Substitutions in a nanobody against a phosphoglycerate mutase

The target is a phosphoglycerate mutase from unclassified Spirochaetota, possibly a single domain of the protein.

Target sequence: MKFYFIRHGESEANALNLLSNYITSPYGLTDTGRGQAENAAEKIRGIAFDGFYTSPLPRAIETSEIIRTINGLPVYRIDRRLAEYGVGELEDKGDSESWARNEALWRDWFTHGQTESRVPGGESLDDIIARIREWLDAVKAEYVDPAANILAVTHGGVMNAALPFILENITGEFSHRYHIRNGSLVVAETSPDGLRCKVWNNEKIE

Starting nanobody, numbered sequentially along the chain: DVQLQESGGGLVQAGGSLRLSCAASGSSPYFYSMGWWRQAPGKEREFVARIERTGRALLADSVKGRFTISIDSAENTLALQMNRLKPEDTAVYYCFAKSFYEYWGQGTQVTVSS

A model of the two together, with the target as the first chain:
Amino acid sequence: MKFYFIRHGESEANALNLLSNYITSPYGLTDTGRGQAENAAEKIRGIAFDGFYTSPLPRAIETSEIIRTINGLPVYRIDRRLAEYGVGELEDKGDSESWARNEALWRDWFTHGQTESRVPGGESLDDIIARIREWLDAVKAEYVDPAANILAVTHGGVMNAALPFILENITGEFSHRYHIRNGSLVVAETSPDGLRCKVWNNEKIE
Amino acid sequence: DVQLQESGGGLVQAGGSLRLSCAASGSSPYFYSMGWWRQAPGKEREFVARIERTGRALLADSVKGRFTISIDSAENTLALQMNRLKPEDTAVYYCFAKSFYEYWGQGTQVTVSS
């Protein structure tokens, strides 16, 4: 089974440097973001997908709709487990102090091993990993064909946080060093040892 | 710096059992997962088993039902219980841990005589 993860294209929240991650976040794609979604569609052109999933956030749905229309894909399924991670009281903040608190949270998770840490009202790393793994397990249970191709449009935060725990050949250091860009592709494939990354940030690895 | 040390390897007759252990020394980071890989002479390393922090385990098909992986999170000690050993299980067994970085042990020899 192959999993094709796409980070949504640049959103107005990205352009405004806002932490706007809650499910009702209103920000859609910029013109740059729509171009990135078109490039993502080109990267996956000709692949027959057995499943197509998207985050409920407007920027992910807009990215998914562009990809679906260009590649003639079936209608995607919205799955809340693919949403961006909740940042609680930092929602809709864009100031340097708020970003420093979010960065400190990521250091708590990855450097200090404090994976249950959260901003008040937000999610922990453990929460993020749990819901992404739950989605993966549900997909594996639904699609029995070992050659199945699954497309999922989701977010940079969720991908960078959860994938080091899910992809056997991706470390926290690698994910930190090579942040997933807007509109970029990550491909993972089932193997004897679990899931292994084949493409990160549009680049083949191994 | 982190060092992984395997123990419990040795010579055993086919059908016998061995228990491998792996301990982290030094300033042990928080491990996302720990596991075992093995390498027979002239072959590539192959996956044996891994276990995540949650207790979620995966074993290779070739060892399912014969091997059991466990972790003592308080001691950061990984174990591999190997039962009904076969000559095909003869290899160097490497402890593996993943956190912010990857860590590998030096390996311990397991030899299964027919």

All structures and outcomes here are computed rather than measured, and each effect comes from comparing predicted complexes.

1. The nanobody's Tyr32, in CDR1, rests against target residues Phe110, Pro164 and Phe165. What happens with Y32T, which trades the ring for a short, branched side chain? Prediction: the mutant scores below the starting design. Thr32 keeps only the contact with Phe165, which suggests that this hydrophobic patch needs a larger side chain to cover it.

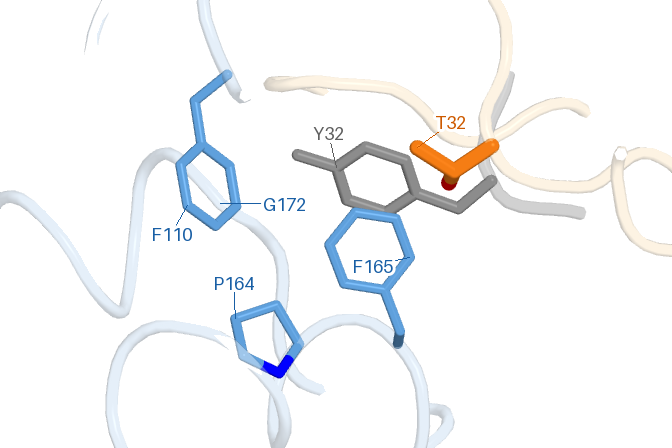
Y32T beside target Phe110, Pro164 and Phe165, with the old side chain in gray, the new one in orange and the target's residues in blue. Here and below, any dashes link polar atoms that lie close in one sampled model; only those that persist from model to model count as bonds in the text.

2. In CDR2, Glu52 forms a salt bridge with the target's Arg133 but also lies near the like charge of its Glu168. How does E52H fare? Prediction: it underperforms in silico. His52 only grazes Arg133, Phe165 and Glu168. The salt bridge is probably worth more than any relief from repulsion.

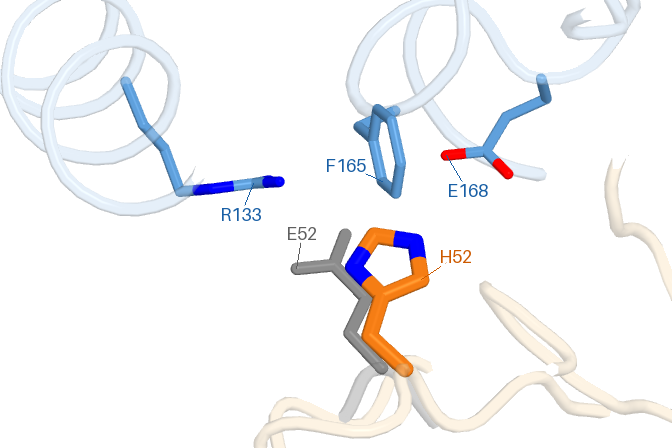
E52H with target Arg133, Phe165 and Glu168.

3. Arg50, also in CDR2, lies against the target's Glu168, pairs with its charge and donates a hydrogen bond to the backbone of target Asp193. What does R50Y do? Prediction: it scores far below the starting design. The mutant cannot be placed on the target with confidence, so its contacts are unknown. A neutral tyrosine cannot form the salt bridge, which may be part of the reason.

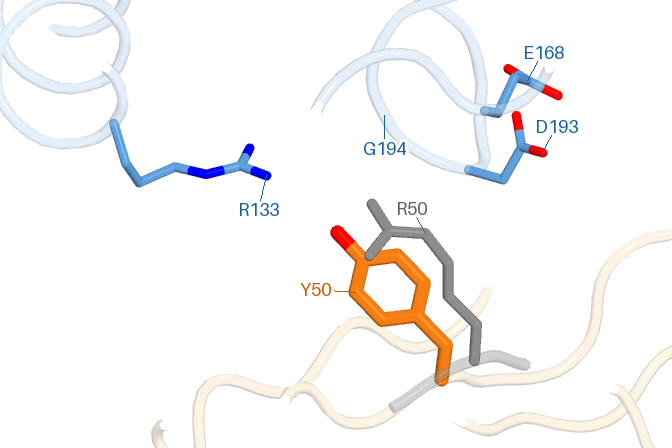
R50Y with target Arg133, Glu168, Asp193 and Gly194.

4. In CDR3, Lys98 hydrogen-bonds to the target backbone at Pro164, Leu167 and Ile170 and leans on Thr171. The nanobody's Phe100 lies against target Phe110, Gly172, Glu173 and His176, with backbone hydrogen bonds to Thr171 and Glu173. What follows from K98W/F100H? Prediction: the pair is expected to weaken binding greatly. No reliable binding geometry emerges. Tryptophan is a poor substitute for an amino group surrounded by backbone carbonyls, but either substitution, or both, could be responsible.

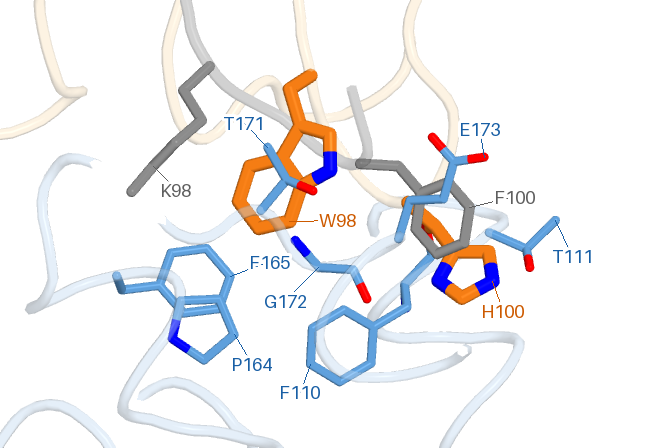
K98W/F100H with target residues including Phe110, Pro164, Thr171 and Glu173.

5. Phe100 touches both the aromatic Phe110 and the acidic Glu173 of the target. What if F100R offers a positive charge in place of the ring? Prediction: the mutant scores below the starting design. Arg100 forms a salt bridge with target Glu173, keeps the backbone bond to it and adds a hydrogen bond to Thr111, but it no longer lies against Phe110, Gly172 or His176. The new polar contacts apparently do not repay the lost ring packing.

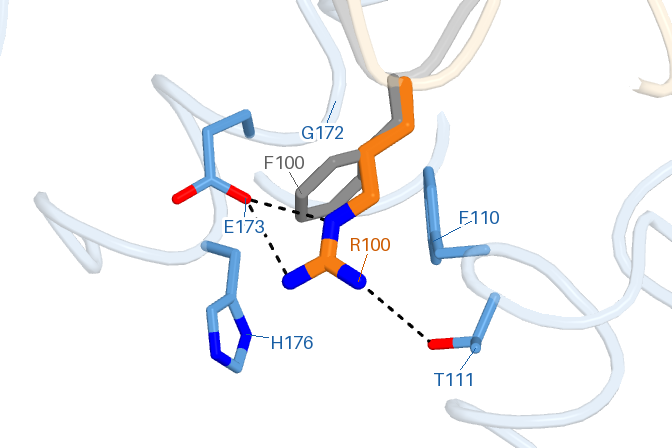
F100R with target Phe110, Thr111, Glu173 and His176.

6. Back in CDR1, Tyr30 sits against the target loop residues Gly113 and Thr115. How does the larger ring of Y30W compare? Prediction: it outperforms the starting design in silico and becomes the running best. Trp30 keeps both contacts and extends to target Phe110 and Phe165, probably because the indole can span the loop and the aromatic patch. Elsewhere, Tyr32 now meets target Ile129, and Phe100 gains a backbone hydrogen bond with target Gly172.

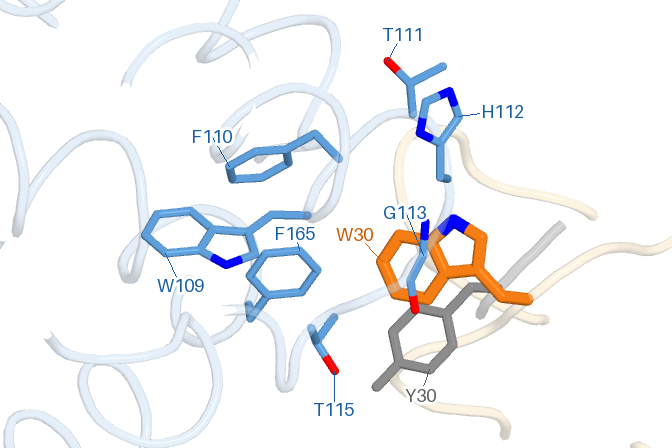
Y30W with target Phe110, Gly113, Thr115 and Phe165.

7. Tyr101, in CDR3, lies against the target's Glu173. What is the effect of Y101E? Prediction: it is expected to weaken binding relative to the running best. Glu101 makes only glancing contact with target Thr171 and Glu173. The substitution removes a flat packing surface and puts one acid near another, and both may count against it.

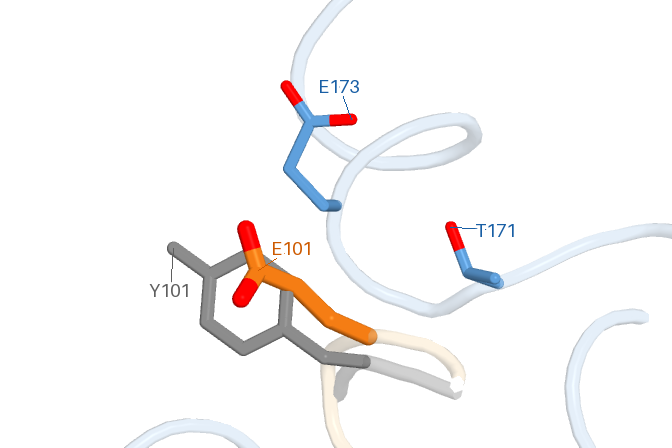
Y101E with target Thr171 and Glu173.

8. Glu52 still pairs with the target's Arg133. How does E52Q, nearly the same shape without the charge, perform? Prediction: the mutant scores below the running best. Gln52 hydrogen-bonds to Arg133 in place of the salt bridge, and the nanobody's Arg50 loses its bond to the backbone of target Asp193. Taken with the histidine result, this suggests that the negative charge itself matters.

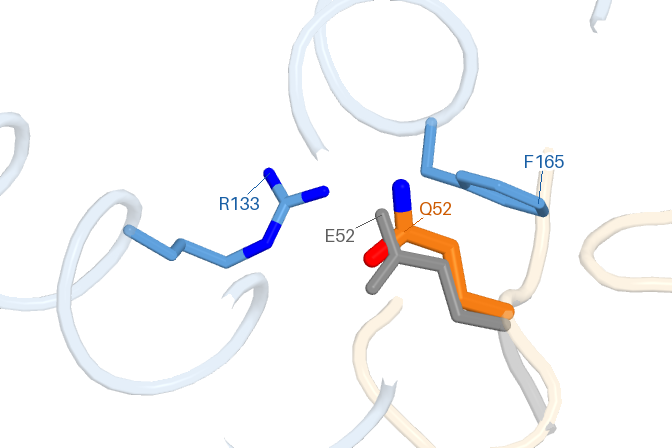
E52Q with target Arg133 and Phe165.

9. Arg53, in CDR2, only brushes the target's Gly113 and Thr115. What comes of R53F? Prediction: it underperforms the running best in silico by a wide margin. Phe53 makes faint contact with target Thr115 and Asp126, while the nanobody's Trp30 loses its contact with target Phe110. A disturbance of CDR1 may contribute, but these small changes do not explain so large a drop.

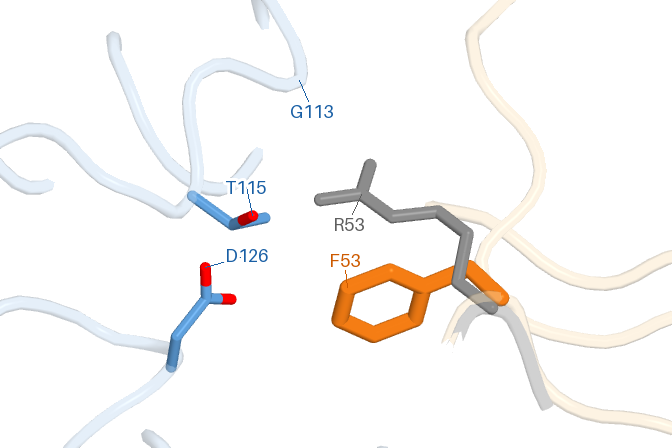
R53F with target Gly113, Thr115 and Asp126.

10. With Tyr101 again resting on the target's Glu173, what does the short acid of Y101D do? Prediction: the mutant scores far below the running best. Asp101 loses Glu173 altogether and scarcely reaches target Thr171. As with glutamate, lost packing and an unfavorable charge are plausible causes, and the shorter side chain offers still less surface.

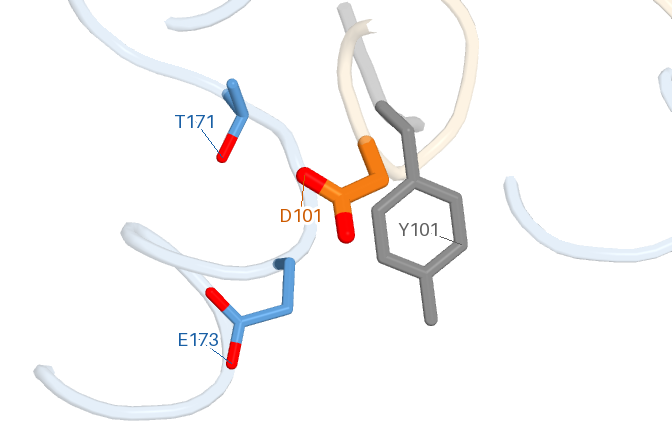
Y101D with target Thr171 and Glu173.

11. Phe100 lies against target Phe110, Gly172, Glu173 and His176, and its backbone bonds to those of Gly172 and Glu173. What changes when F100Y adds a hydroxyl? Prediction: it is expected to strengthen binding, and the mutant becomes the running best. Tyr100 keeps all these contacts and regains the backbone hydrogen bond to target Thr171 seen in the starting design. The hydroxyl has no evident partner, so the gain may reflect a better-seated loop with its ring packing intact.

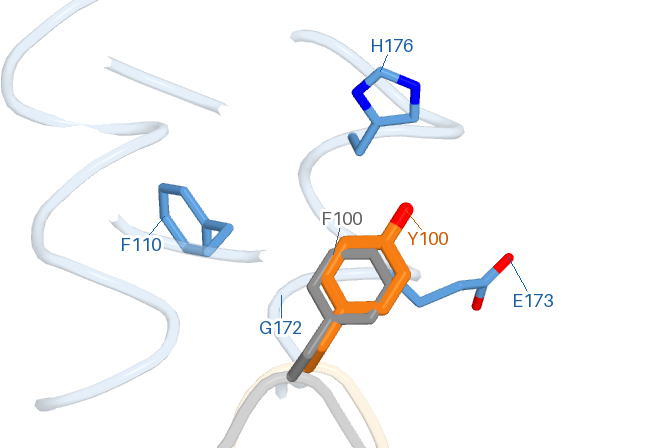
F100Y with target Phe110, Gly172, Glu173 and His176.

12. Next door, Y101F removes a hydroxyl from the ring that rests on the target's Glu173. How does that compare? Prediction: the mutant scores about level with the running best, and Tyr101 is retained. Phe101 lies against Glu173 just as tyrosine does. Since both acids fare worse, the ring seems to be the useful feature and the hydroxyl dispensable.

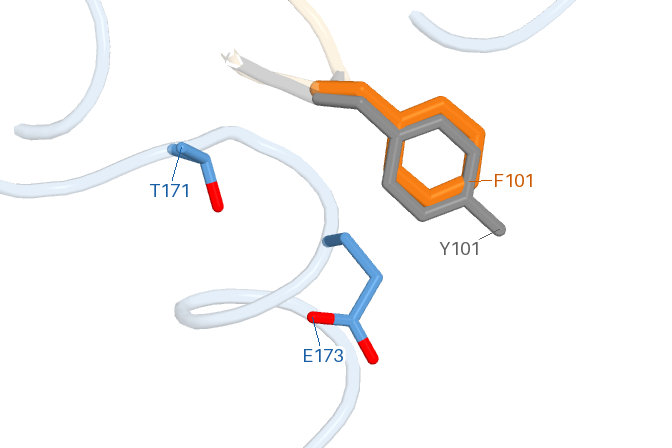
Y101F with target Thr171 and Glu173.

13. Tyr32 now touches the target's Ile129 and Phe165, while Glu102, in CDR3, touches its Thr171. What does Y32W/E102Q bring? Prediction: the pair outperforms the running best in silico, and both substitutions are carried forward. Trp32 keeps its hydrophobic partners and adds a hydrogen bond to the backbone of Phe165. Gln102 only skims target Glu168 and Thr171, and Trp30 gains contact with target His112. The new bond may help, as may removing a negative charge near acidic target residues, but neither substitution is tested alone.

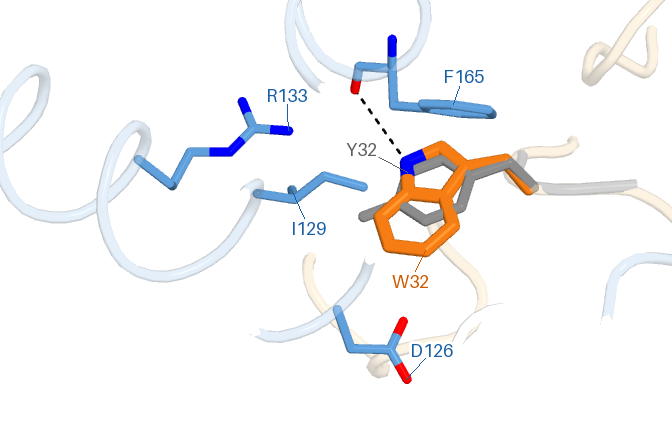
Y32W with target Ile129, Arg133 and Phe165.

14. Glu52 pairs with target Arg133 close to Glu168, and Tyr101 leans on target Glu173. What is the result of E52Y/Y101E? Prediction: the mutant falls far below the running best. Tyr52 lies against Glu168 and hydrogen-bonds to it, but the salt bridge is gone, and Glu101 hardly meets Thr171 or Glu173. Trp30 loses its contact with target His112 and its bond to the Phe110 backbone, and Lys98 loses a bond to the Glu168 backbone. Y101E alone is unfavorable in an earlier design, so the drop cannot be assigned to Tyr52 alone.

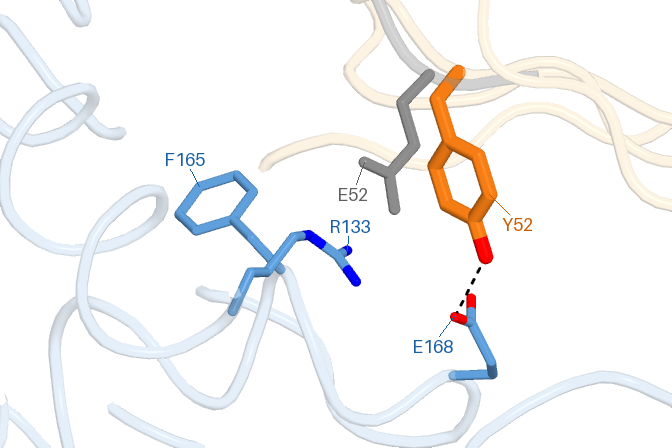
E52Y with target Arg133, Phe165 and Glu168.

15. Trp30 now covers target Phe110, His112, Gly113, Thr115 and Phe165 and hydrogen-bonds to the Phe110 backbone. What happens when W30A cuts it to a methyl group? Prediction: it is expected to weaken binding. Ala30 has no lasting contact with the target. Trp32 shifts toward target Phe110, Pro164 and Gly172, giving up Ile129 and its bond to Phe165. The neighboring ring seems to fill some of the vacancy at the cost of its own contacts.

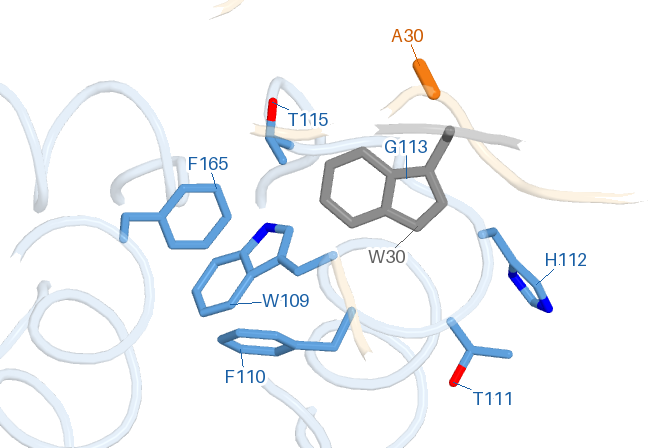
W30A with target Phe110, His112, Gly113, Thr115 and Phe165.

16. W30Y replaces the same indole, spanning the target's Phe110, Phe165 and nearby loop, with the original tyrosine. How does it do in this background? Prediction: it underperforms the running best heavily in silico. Tyr30 touches only target Gly113. Trp32 loses its bond to the Phe165 backbone and Arg53 its bond to the Gly113 backbone, although Tyr100 regains contact with target His176. Tyrosine costs more than alanine, so size alone is not the explanation; the two tryptophans may help position each other.

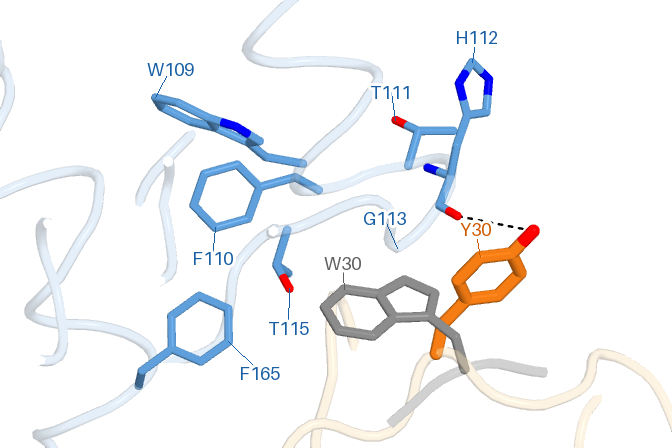
W30Y with target Phe110, His112, Gly113, Thr115 and Phe165.

17. Glu52 bridges to target Arg133 near Glu168, and Ser99, in CDR3, shares a backbone hydrogen bond with target Gly172. What does E52D/S99N do? Prediction: the mutant scores below the running best. Asp52 keeps the salt bridge and is no longer close to Glu168, but Asn99 loses the backbone bond and only grazes Gly172. Trp30 parts from target Phe110 and His112, while Tyr100 picks up His176. Keeping the charge at position 52 is not enough here, though either substitution could be the cause.

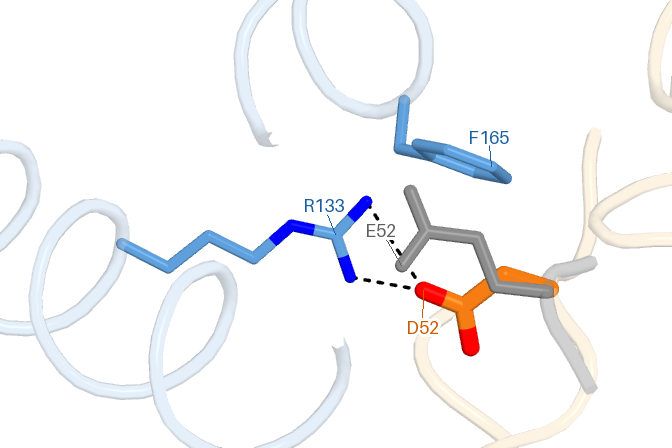
E52D with target Arg133 and Phe165.

The overall best design is Y30W/Y32W/F100Y/E102Q, which scores far above the starting design and has a confidently predicted interface.

Final sequence: DVQLQESGGGLVQAGGSLRLSCAASGSSPWFWSMGWWRQAPGKEREFVARIERTGRALLADSVKGRFTISIDSAENTLALQMNRLKPEDTAVYYCFAKSYYQYWGQGTQVTVSS

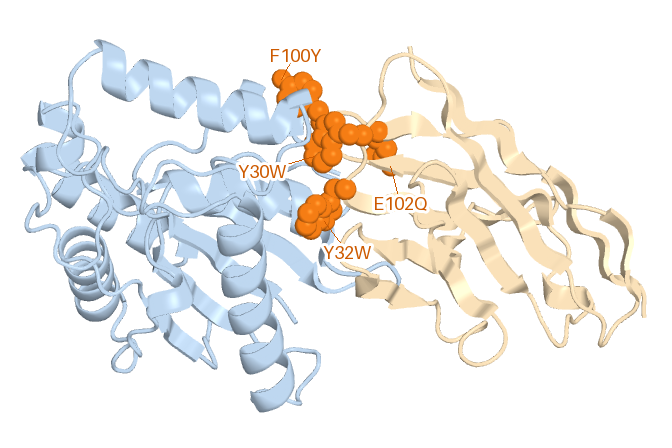
The final complex, with the target in pale blue, the nanobody in pale orange and the side chains that differ from the start as orange spheres.

What does this target want from a binder? The predictions favor large aromatic side chains over its Phe110, Ile129 and Phe165: tryptophan at nanobody position 30, and tryptophan at 32, which is tested only together with Gln102. In CDR3 they favor tyrosine at 100 and either tyrosine or phenylalanine at 101, with the backbone of Ser99 and Tyr100 bonded along target residues Thr171 to Glu173. Lys98, which bonds to the target backbone between Pro164 and Ile170, appears worth keeping, though it is never changed alone.

In CDR2 the predictions favor complementary charges, with Arg50 facing target Glu168 and Glu52 facing target Arg133, and they prefer arginine to phenylalanine at 53. Arg56 pairs with target Asp137, and Trp37, Phe47 and Leu58 rest on the target loop around Asp193, but these positions are untested. The changes to avoid are smaller side chains at 30 or 32, acids at 101, arginine at 100, and loss of the charge at 50 or 52.